# An antibody interface on a bacterial DUF1820 protein

The target is a bacterial protein containing DUF1820, a domain of unknown function. The site considered here includes strand residues Y8, I26 to Q28, I35, E36 and I75 to E79, loop residues S29, E30, Y32 and V74, and helical residues L71 and H72. The binder is an antibody Fv, numbered sequentially along its heavy and light chains.

Target sequence: MSKPRQIYKVIFLNNGKVYELYASHIYQSELYGFIEVEAFLFGERAQMVVDPSEERLKNEFAGVQRSFIPLHAVIRIDEVEKEGISKISEAGGSNVSAFPMPLGPGGKKS

Starting design: VH: EVQLVESGGGLVQPGGSLRLSCAASEISFSNSTIRWVRQAPGKGLEWVSDIFYRGTTRYADSVKGRFSISRDNSKNTMYLQMSDLRAEDTAVYYCARGQITPLFALAVWGQGTTVTVSS VL: DIQMTQSPASLSASVGDRVTISCQASQDILYFLNWYQHKPGRAPKLLIFDASRLHTGVPSRFSGSGSGTHFTLTISSLQPEDIATYYCLQLGSKTLTFGGGTKVEIK

Folding the sequences together gives this model.
Amino acid sequence: MSKPRQIYKVIFLNNGKVYELYASHIYQSELYGFIEVEAFLFGERAQMVVDPSEERLKNEFAGVQRSFIPLHAVIRIDEVEKEGISKISEAGGSNVSAFPMPLGPGGKKS
Amino acid sequence: EVQLVESGGGLVQPGGSLRLSCAASEISFSNSTIRWVRQAPGKGLEWVSDIFYRGTTRYADSVKGRFSISRDNSKNTMYLQMSDLRAEDTAVYYCARGQITPLFALAVWGQGTTVTVSS
Amino acid sequence: DIQMTQSPASLSASVGDRVTISCQASQDILYFLNWYQHKPGRAPKLLIFDASRLHTGVPSRFSGSGSGTHFTLTISSLQPEDIATYYCLQLGSKTLTFGGGTKVEIK
């Protein structure tokens, strides 16, 4: 009996924007500090998808076989039952934290 | 629940060879990075080797050239072929798997299999 | 390779005591550090990942802190079942390195 297809929702910060994408394959990269995301899922509906964000993302990732995403930029990864609509949004006025960073106040930048 | 089961441990003479297996149930091995970690008697944990989802392998310096890791995704099994075994390779060998959540931490471990290298 | 220096190598404490274990990395590993509990005859158990995040099912008396090169594991109120050896593990480089371990005993 074949196993169900895995679907992952990946939320990450890139260039001041929050990306929410769906993919079937995520791996720990042999490149230190990265994850690899491949097999991006954009709706294969017979009807036109009305979401402009998903169309922009579909175009941005057209021809991309694999993305290497810095682990510190990853906000969240969920295993989900069904793919949703991919989204891109501004990070907003408040910070969107992916992972703890070296502390700023008494902490020393390096 | 995910279970990892190591096997193939035993007594072997110095210079000998042994093949360890790590079998998984309930999940696909094909998307996983699988690792071997060992503990010699009276010593701490030591990373030995791992194999990435695409088959790329890494080895600790102490075993490089002597150990070979491989996987057979159709059998959900990882192997560690050990050659030119030395007394310092005596240890309990664990296989462990990173999960995507929590972010590739080694959260799933087997019970270990014991390798003894002795005259 | 990254060197991981863990201290103390062993400690004895009373039930209810606060226990702190530290790890020092030879270079900046950001927050790529996990803590494990290992009891004889059992598999290692993940306690803390990414320096400070509590793994599901781990009692809240365990906590982790730190980033960069210095990290701590704290047990706020030691319990009898916490007798074990504790290890840090760095995952921030091409290789994985465990600390030397800290054996925790009850007086």
């Amino acid at each position: 009996m074949s196993k169900p297809r895995q679907i992952y929702k990946v939320i990450f910060l890139n260039n001041g924007k929050v990306y929410e994408l769906y993919a079937s394959h995520i791996y720990q990269s042999e490149l230190y500090g990265f994850i690899e995301v491949e097999a991006f899922l954009f709706g294969e509906r017979a009807q036109m998808v009305v979401d402009p964000s998903e169309e922009r993302l579909k175009n941005e990732f057209a021809g991309v076989q694999r993305s290497f995403i810095p682990l510190h930029a990853v906000i969240r990864i969920d295993e989900v039952e069904k793919e949703g609509i991919s989204k891109i949004s501004e990070a907003g006025g408040s910070n969107v934290s992916a992972f703890p960073m070296p502390l700023g106040p008494g902490g020393k930048k390096s | 629940e995910v279970q990892l089961v190591e096997s193939g441990g035993g007594l072997v003479q110095p210079g000998g060879s042994l093949r360890l297996s790590c079998a998984a149930s309930e999940i696909s091995f094909s998307n996983s990075t699988i690792r071997w970690v060992r503990q010699a008697p009276g010593k701490g944990l030591e990373w030995v080797s791992d194999i990435f989802y695409r088959g790329t392998t890494r080895y600790a310096d102490s075993v490089k050239g002597r150990f070979s890791i491989s996987r057979d995704n159709s059998k959900n099994t990882m192997y560690l072929q050990m050659s030119d075994l030395r007394a310092e390779d005596t240890a309990v060998y664990y296989c462990a798997r990173g999960q995507i959540t929590p972010l590739f931490a080694l959260a799933v471990w087997g019970q270990g299999t014991t390798v003894t290298v002795s005259s | 390779d990254i060197q991981m220096t863990q201290s103390p190598a062993s400690l004895s404490a009373s039930v209810g005591d606060r226990v702190t274990i530290s790890c020092q990395a030879s270079q900046d590993i950001l927050y790529f550090l996990n803590w494990y509990q290992h009891k004889p005859g059992r598999a290692p158990k993940l306690l803390i990942f990414d320096a400070s995040r509590l793994h599901t099912g781990v009692p809240s008396r365990f906590s982790g802190s730190g980033s960069g090169t210095h990290f701590t594991l704290t047990i706020s109120s030691l319990q009898p079942e916490d007798i074990a050896t504790y290890y840090c593990l760095q995952l921030g480089s091409k290789t994985l390195t465990f600390g030397g371990g800290t054996k925790v005993e009850i007086k």

All structures and effects described here are computed, and none has been confirmed by experiment. Each variant is built on the working design, the best up to that point, and compared with it.

## The CDR2 and CDR1 loops

The first variant combines heavy Y53->R and heavy R58->Y, both in CDR2, and is more likely to bind, by the model. The starting design has no reliable placement on the target. Now heavy R53 lies against target Y27, makes a backbone hydrogen bond with E30 and forms salt bridges with E36 and E38, although target R66 is close. Heavy Y58 only grazes target E30. An arginine plausibly suits this acidic patch, but the two substitutions cannot be credited separately. Both enter the working design.

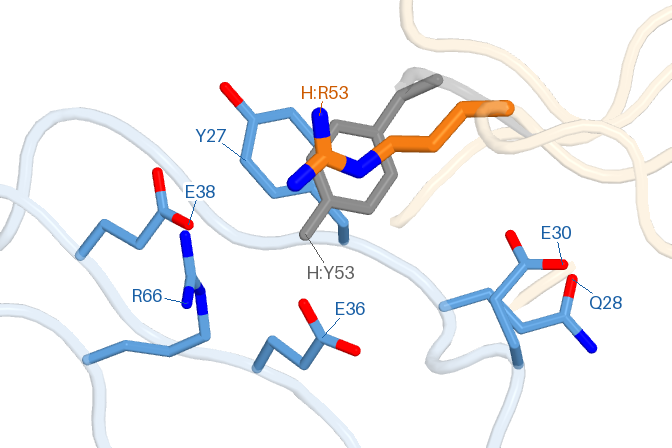
Heavy Y53->R near target Y27, E30, E36 and E38, with the old side chain in gray, the new one in orange and target residues in blue. The close-ups each come from a single predicted structure, whose polar contacts are dashed; the discussion ignores those that don't recur across predictions.

Heavy F52->W in CDR2, together with light L30->I and Y31->K in CDR1 and light S93->A in CDR3, leaves computed binding about level. Tryptophan covers target Q28, S29 and E30 as phenylalanine does, and light 31 and 93 keep their hydrogen bonds to target V74 and Y32. Light 30 and 31 leave target F99, however, and heavy R53 loses its bonds to E30 and E38. The working design is unchanged.

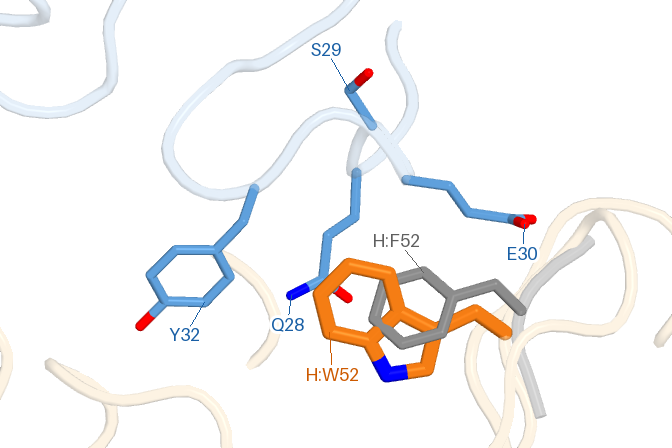
Heavy F52->W beside target Q28, S29, E30 and Y32.

Pairing heavy L106->M in CDR3 with light Y31->H in CDR1 is predicted to be advantageous. Heavy 106 has no stable target contact in either form. The smaller ring of light H31 stays on target F99 but gives up the hydrogen bond to the V74 backbone, while light R53 in CDR2 comes to rest on target R76. These shifts do not clearly explain the gain. Both substitutions are kept.

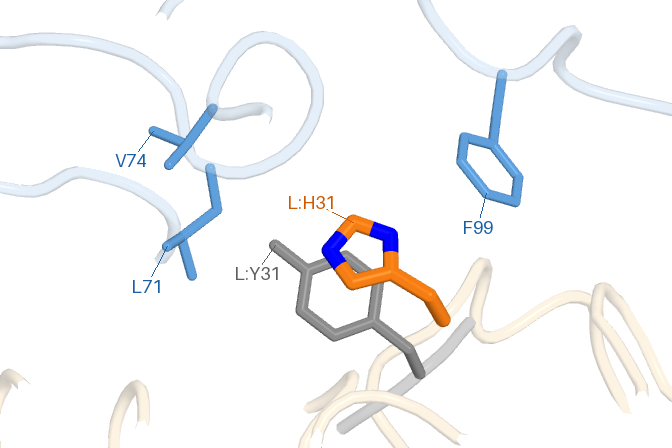
Light Y31->H with target L71, V74 and F99.

With heavy R54->K alone, in CDR2, computed binding goes up. Lysine preserves the packing and backbone hydrogen bond with target E30 and remains near R66, but lacks arginine's salt bridge to E36. Light H31 meanwhile gains a hydrogen bond to the target V74 backbone. The salt bridge from heavy 54 thus appears dispensable, and lysine is carried forward.

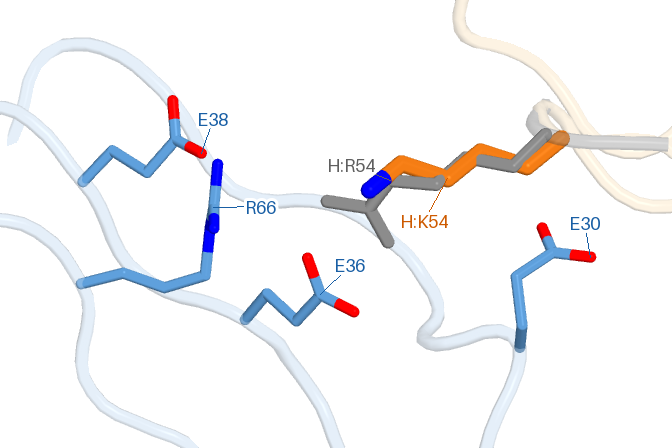
Heavy R54->K among target E30, E36, E38 and R66.

A variant with heavy R53->S in CDR2, light D28->N and F32->L in CDR1, and light G92->Q in CDR3 is strongly disfavored by the calculation and is dropped. Serine keeps the backbone bond to target E30 but loses Y27 and the E36 salt bridge, which heavy K54 takes over. Light 32 loses target L71, and light H31 its bond to V74. Light 28 remains out of contact, and light 92 still bonds to target Y32. Removing the long, charged arginine is a plausible cause, though not an isolated one.

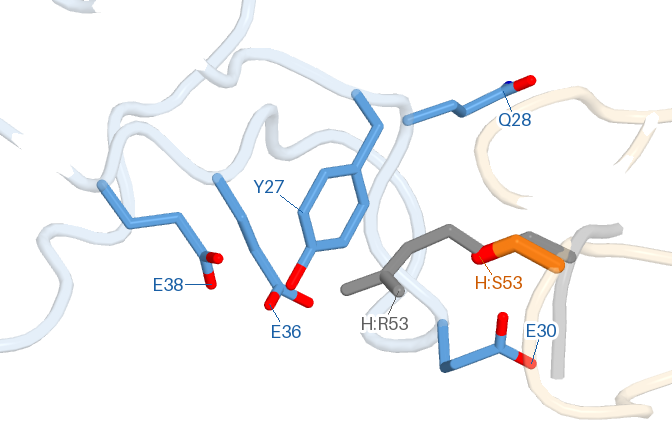
Heavy R53->S facing target Y27, Q28, E30, E36 and E38.

Computed binding goes down sharply when heavy F52->I and K54->G in CDR2 accompany heavy L103->F in CDR3 and light D28->L in CDR1. Isoleucine reaches only target Q28, where the flat ring spans Q28 to E30, and glycine has no side chain to lay against E30. Heavy R53 also loses its bonds to target E30 and E36. Heavy 103 moves from target L71 to V74 and I77, and light 28 still touches nothing steadily. The weakened hold on the E30 loop may account for the decline, and the variant is set aside.

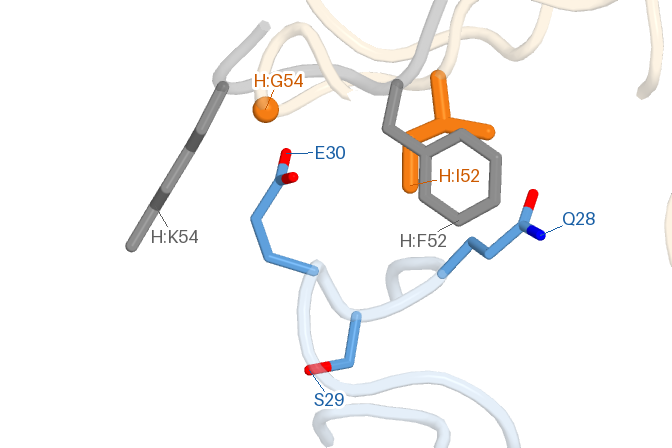
Heavy F52->I and K54->G over target Q28, S29 and E30.

Heavy R35->F, in CDR1, is predicted to be tolerated, without benefit. Arginine merely brushes target Q28 and phenylalanine makes no lasting contact, so the position seems peripheral. Light H31 loses its bond to target V74 at no evident cost. The working design retains arginine.

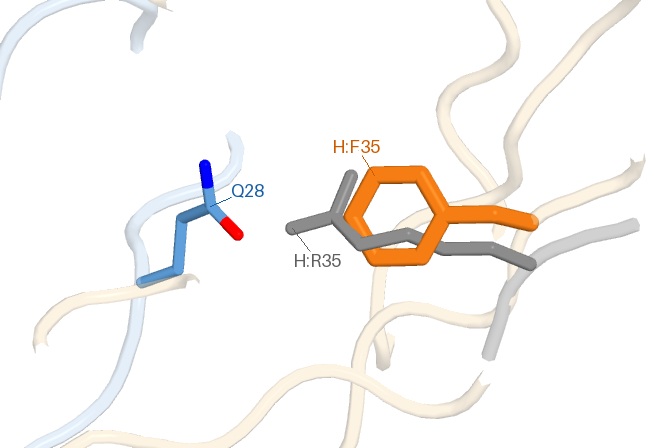
Heavy R35->F near target Q28.

## The CDR3 loops and their neighbors

Heavy F104->H in CDR3 with light L30->H in CDR1 is expected to hurt considerably. Heavy F104 packs against target Q28, I35 and L71, whereas histidine hydrogen-bonds to Q28 and keeps L71 but loses I35. Light 30 comes away from target H72. Both substitutions put a polar ring in place of a hydrophobic side chain, which the new hydrogen bond apparently cannot offset. Neither is kept.

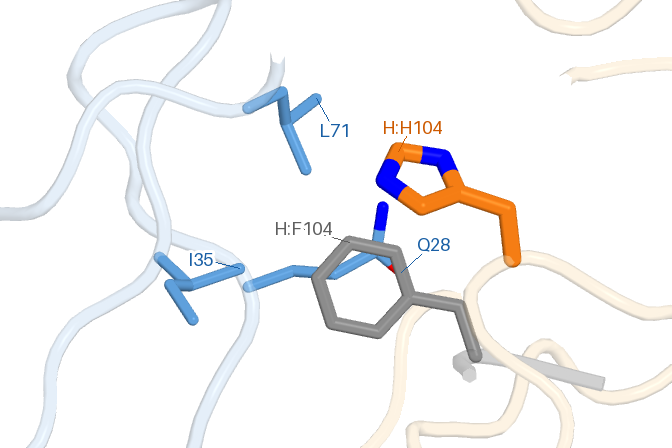
Heavy F104->H against target Q28, I35 and L71.

The combination of heavy K54->I in CDR2 and light L30->M in CDR1 is less likely to bind, by the model, and is discarded. The new side chains keep the old contacts with target E30 and H72, respectively. Elsewhere, heavy T101 gains a hydrogen bond to target E79 and light H31 loses its bond to V74. The contacts offer little explanation, although removing a positive charge beside E30 could contribute.

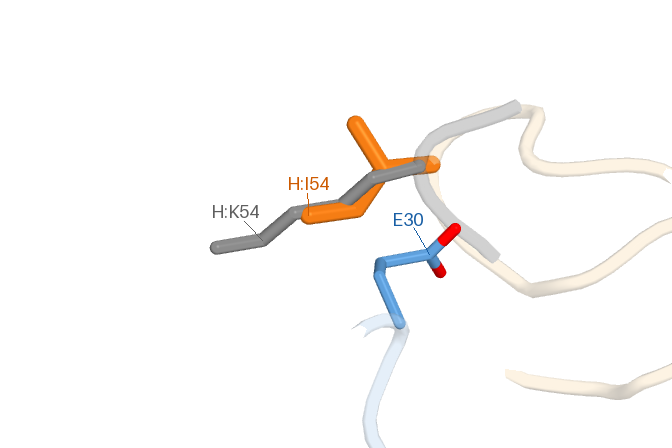
Heavy K54->I next to target E30.

Heavy T33->Q in CDR1 and F52->N in CDR2, with light L91->V and K94->R in CDR3, are predicted to be highly damaging. The variant has no dependable pose and is abandoned. In the working design, heavy T33 hydrogen-bonds to target Q28, heavy F52 covers Q28 to E30, and light 91 and 94 meet target Y32. Disturbing several supports of one target segment together may be the cause.

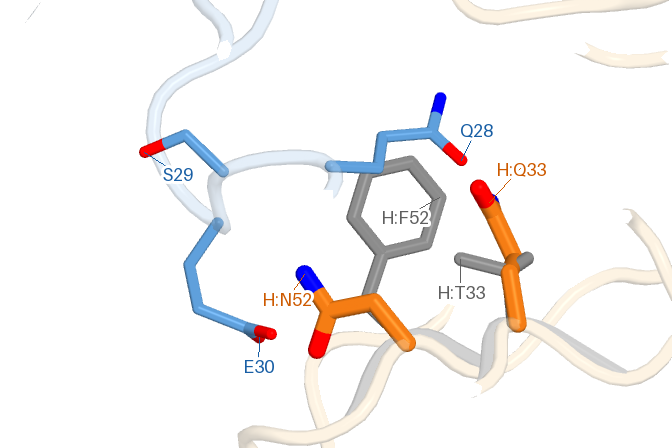
Heavy F52->N and T33->Q, laid onto the earlier design's pose, with target Q28, S29 and E30.

The calculation disfavors heavy T56->S in CDR2 combined with heavy F104->Y in CDR3. Serine retains the hydroxyl and all of threonine's contacts with target E30. Tyrosine stays on target Q28 and L71 but loses I35, and its hydroxyl may suit this largely hydrophobic spot poorly. The working design stands.

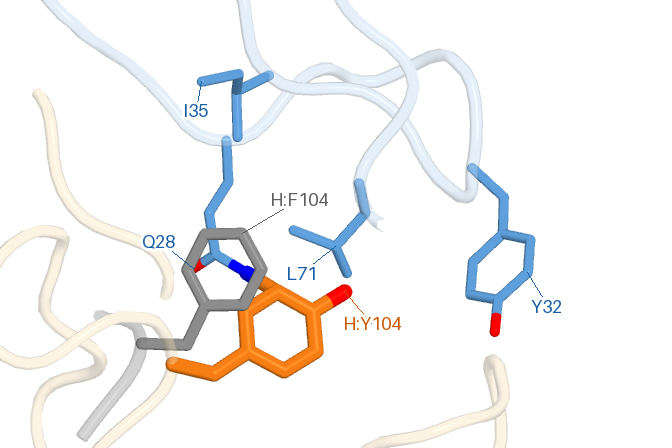
Heavy F104->Y with target Q28, Y32, I35 and L71.

Light L91->H, a single substitution in CDR3, is expected to help. Leucine skims target Y32, and histidine skims both Y32 and L71, while light F32 gains packing on target H72. With so little direct contact, the benefit may come from how neighboring residues are positioned. Histidine joins the working design.

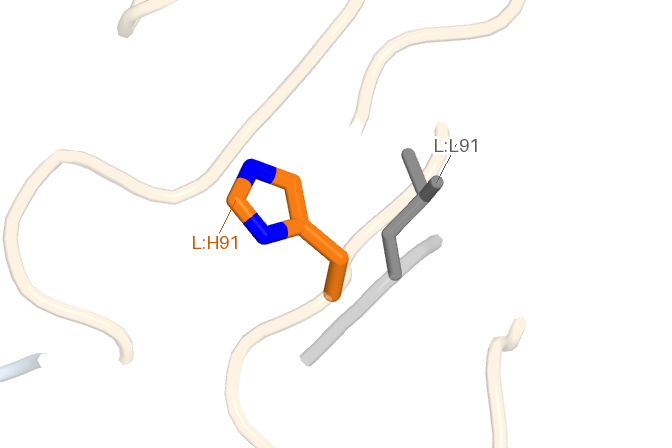
Light L91->H, with no target residue close enough to be drawn.

## The surface around target L71 and H72

Heavy F104->L in CDR3, combined with light F32->D, R53->Q and S93->L across the three light CDRs, is far less likely to bind, by the model. Heavy L104 keeps target Q28 and L71 but not I35. Light D32 abandons target L71 and H72, as might be expected of a carboxylate facing a leucine. Light Q53 loses the packing on target R76 and a salt bridge to D78, and light L93 loses the backbone bond to Y32. Blame cannot be assigned among so many losses, and none of the substitutions is adopted.

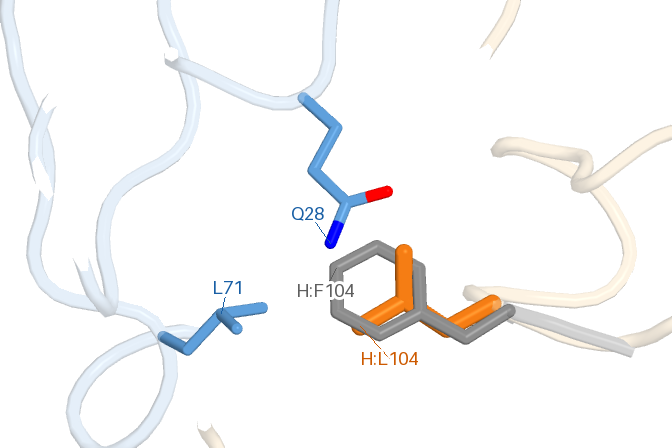
Heavy F104->L near target Q28 and L71, with the old binder laid onto the new pose.

When heavy F104->L instead accompanies light L30->F and F32->L in CDR1 and light K94->E in CDR3, computed binding goes up. Heavy L104 again lacks target I35, so that contact seems inessential. Light F30 stays on target H72, light L32 keeps L71 but not H72, and light E94 packs against Y32 without the former backbone bond. Heavy F52, T101 and L103 gain packing on target Y32, E79 and V74, respectively, suggesting a better overall fit. All four substitutions are carried forward.

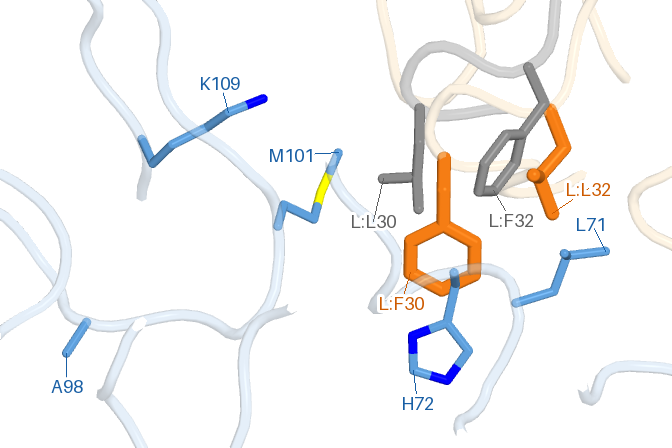
Light L30->F and F32->L with target L71, H72, A98, M101 and K109.

The lone reversion light L32->F in CDR1 is predicted to be damaging. The ring regains target H72, but heavy F52 and Y58 lose target Y32, and heavy L103 loses V74. In this background the smaller leucine may let the heavy chain sit more closely, and it stays.

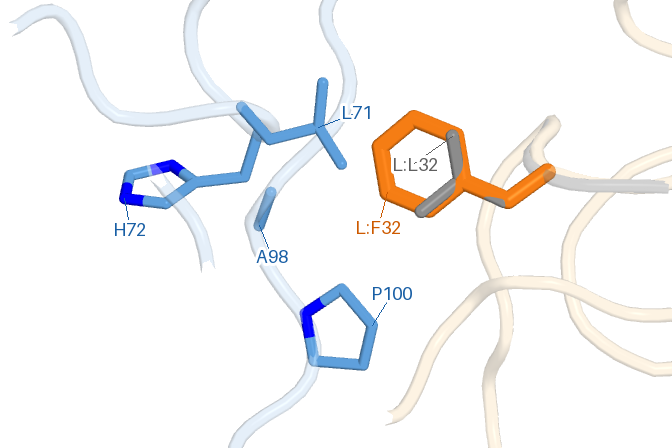
Light L32->F near target L71, H72, A98 and P100, with the old binder laid onto the new pose.

Heavy G98->L and P102->L, both in CDR3, are favored by the calculation. Neither original residue contacts the target steadily, and of the leucines only L98 even brushes target Q28. Heavy L103 gains target I77, light L32 gains H72, and light H31 bonds to the H72 backbone, while heavy I100 leaves Y27 and heavy T101 leaves E79. Replacing glycine and proline alters backbone preferences, so a reshaped loop is a reasonable inference. Both are kept.

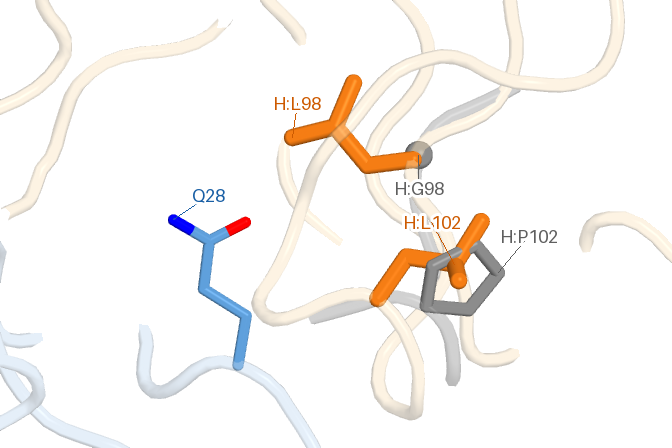
Heavy G98->L and P102->L with target Q28.

## What the target asks of a binder

This last variant is the best overall, with a confidently modelled interface and predicted binding far above that of the starting design.

Final design: VH: EVQLVESGGGLVQPGGSLRLSCAASEISFSNSTIRWVRQAPGKGLEWVSDIFRKGTTYYADSVKGRFSISRDNSKNTMYLQMSDLRAEDTAVYYCARLQITLLLAMAVWGQGTTVTVSS VL: DIQMTQSPASLSASVGDRVTISCQASQDIFHLLNWYQHKPGRAPKLLIFDASRLHTGVPSRFSGSGSGTHFTLTISSLQPEDIATYYCLQHGSETLTFGGGTKVEIK

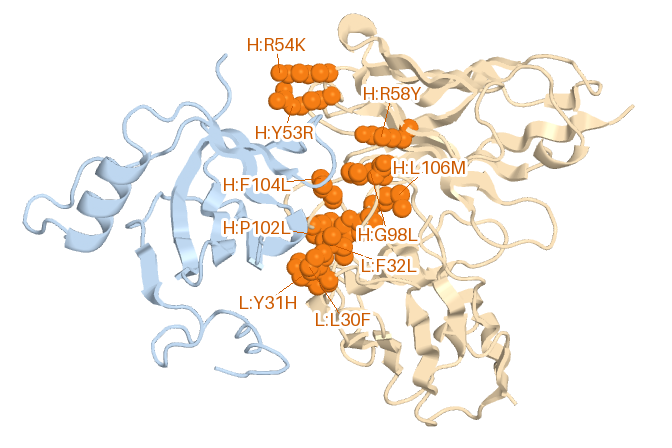
The whole final complex, with the target in pale blue, the binder in pale orange and side chains that differ from the start as orange spheres.

The predictions favor a firm hold on the target segment from Y27 to Y32. This involves an aromatic ring at heavy 52, a long cation at heavy 53 reaching target Y27 and E36, and lysine at heavy 54. Heavy 53 to 56 make backbone hydrogen bonds with target E30, heavy T33 bonds to Q28, and heavy Y58 and light CDR3 surround Y32.

The adjoining surface is modelled as preferring largely hydrophobic partners. Heavy I100, T101 and L103 gather around target I77, heavy L104 and light L32 cover L71, and light F30 and H31 meet H72. The clearest evidence, from single substitutions, supports heavy K54, light H91 and light L32.

The calculations argue against shrinking heavy 52 to 54, placing polar groups at heavy 104 or light 30, or putting a charge at light 32, although each of these appears only alongside other changes. They also suggest that an extra salt bridge or a larger ring is not worth keeping when the fit elsewhere suffers.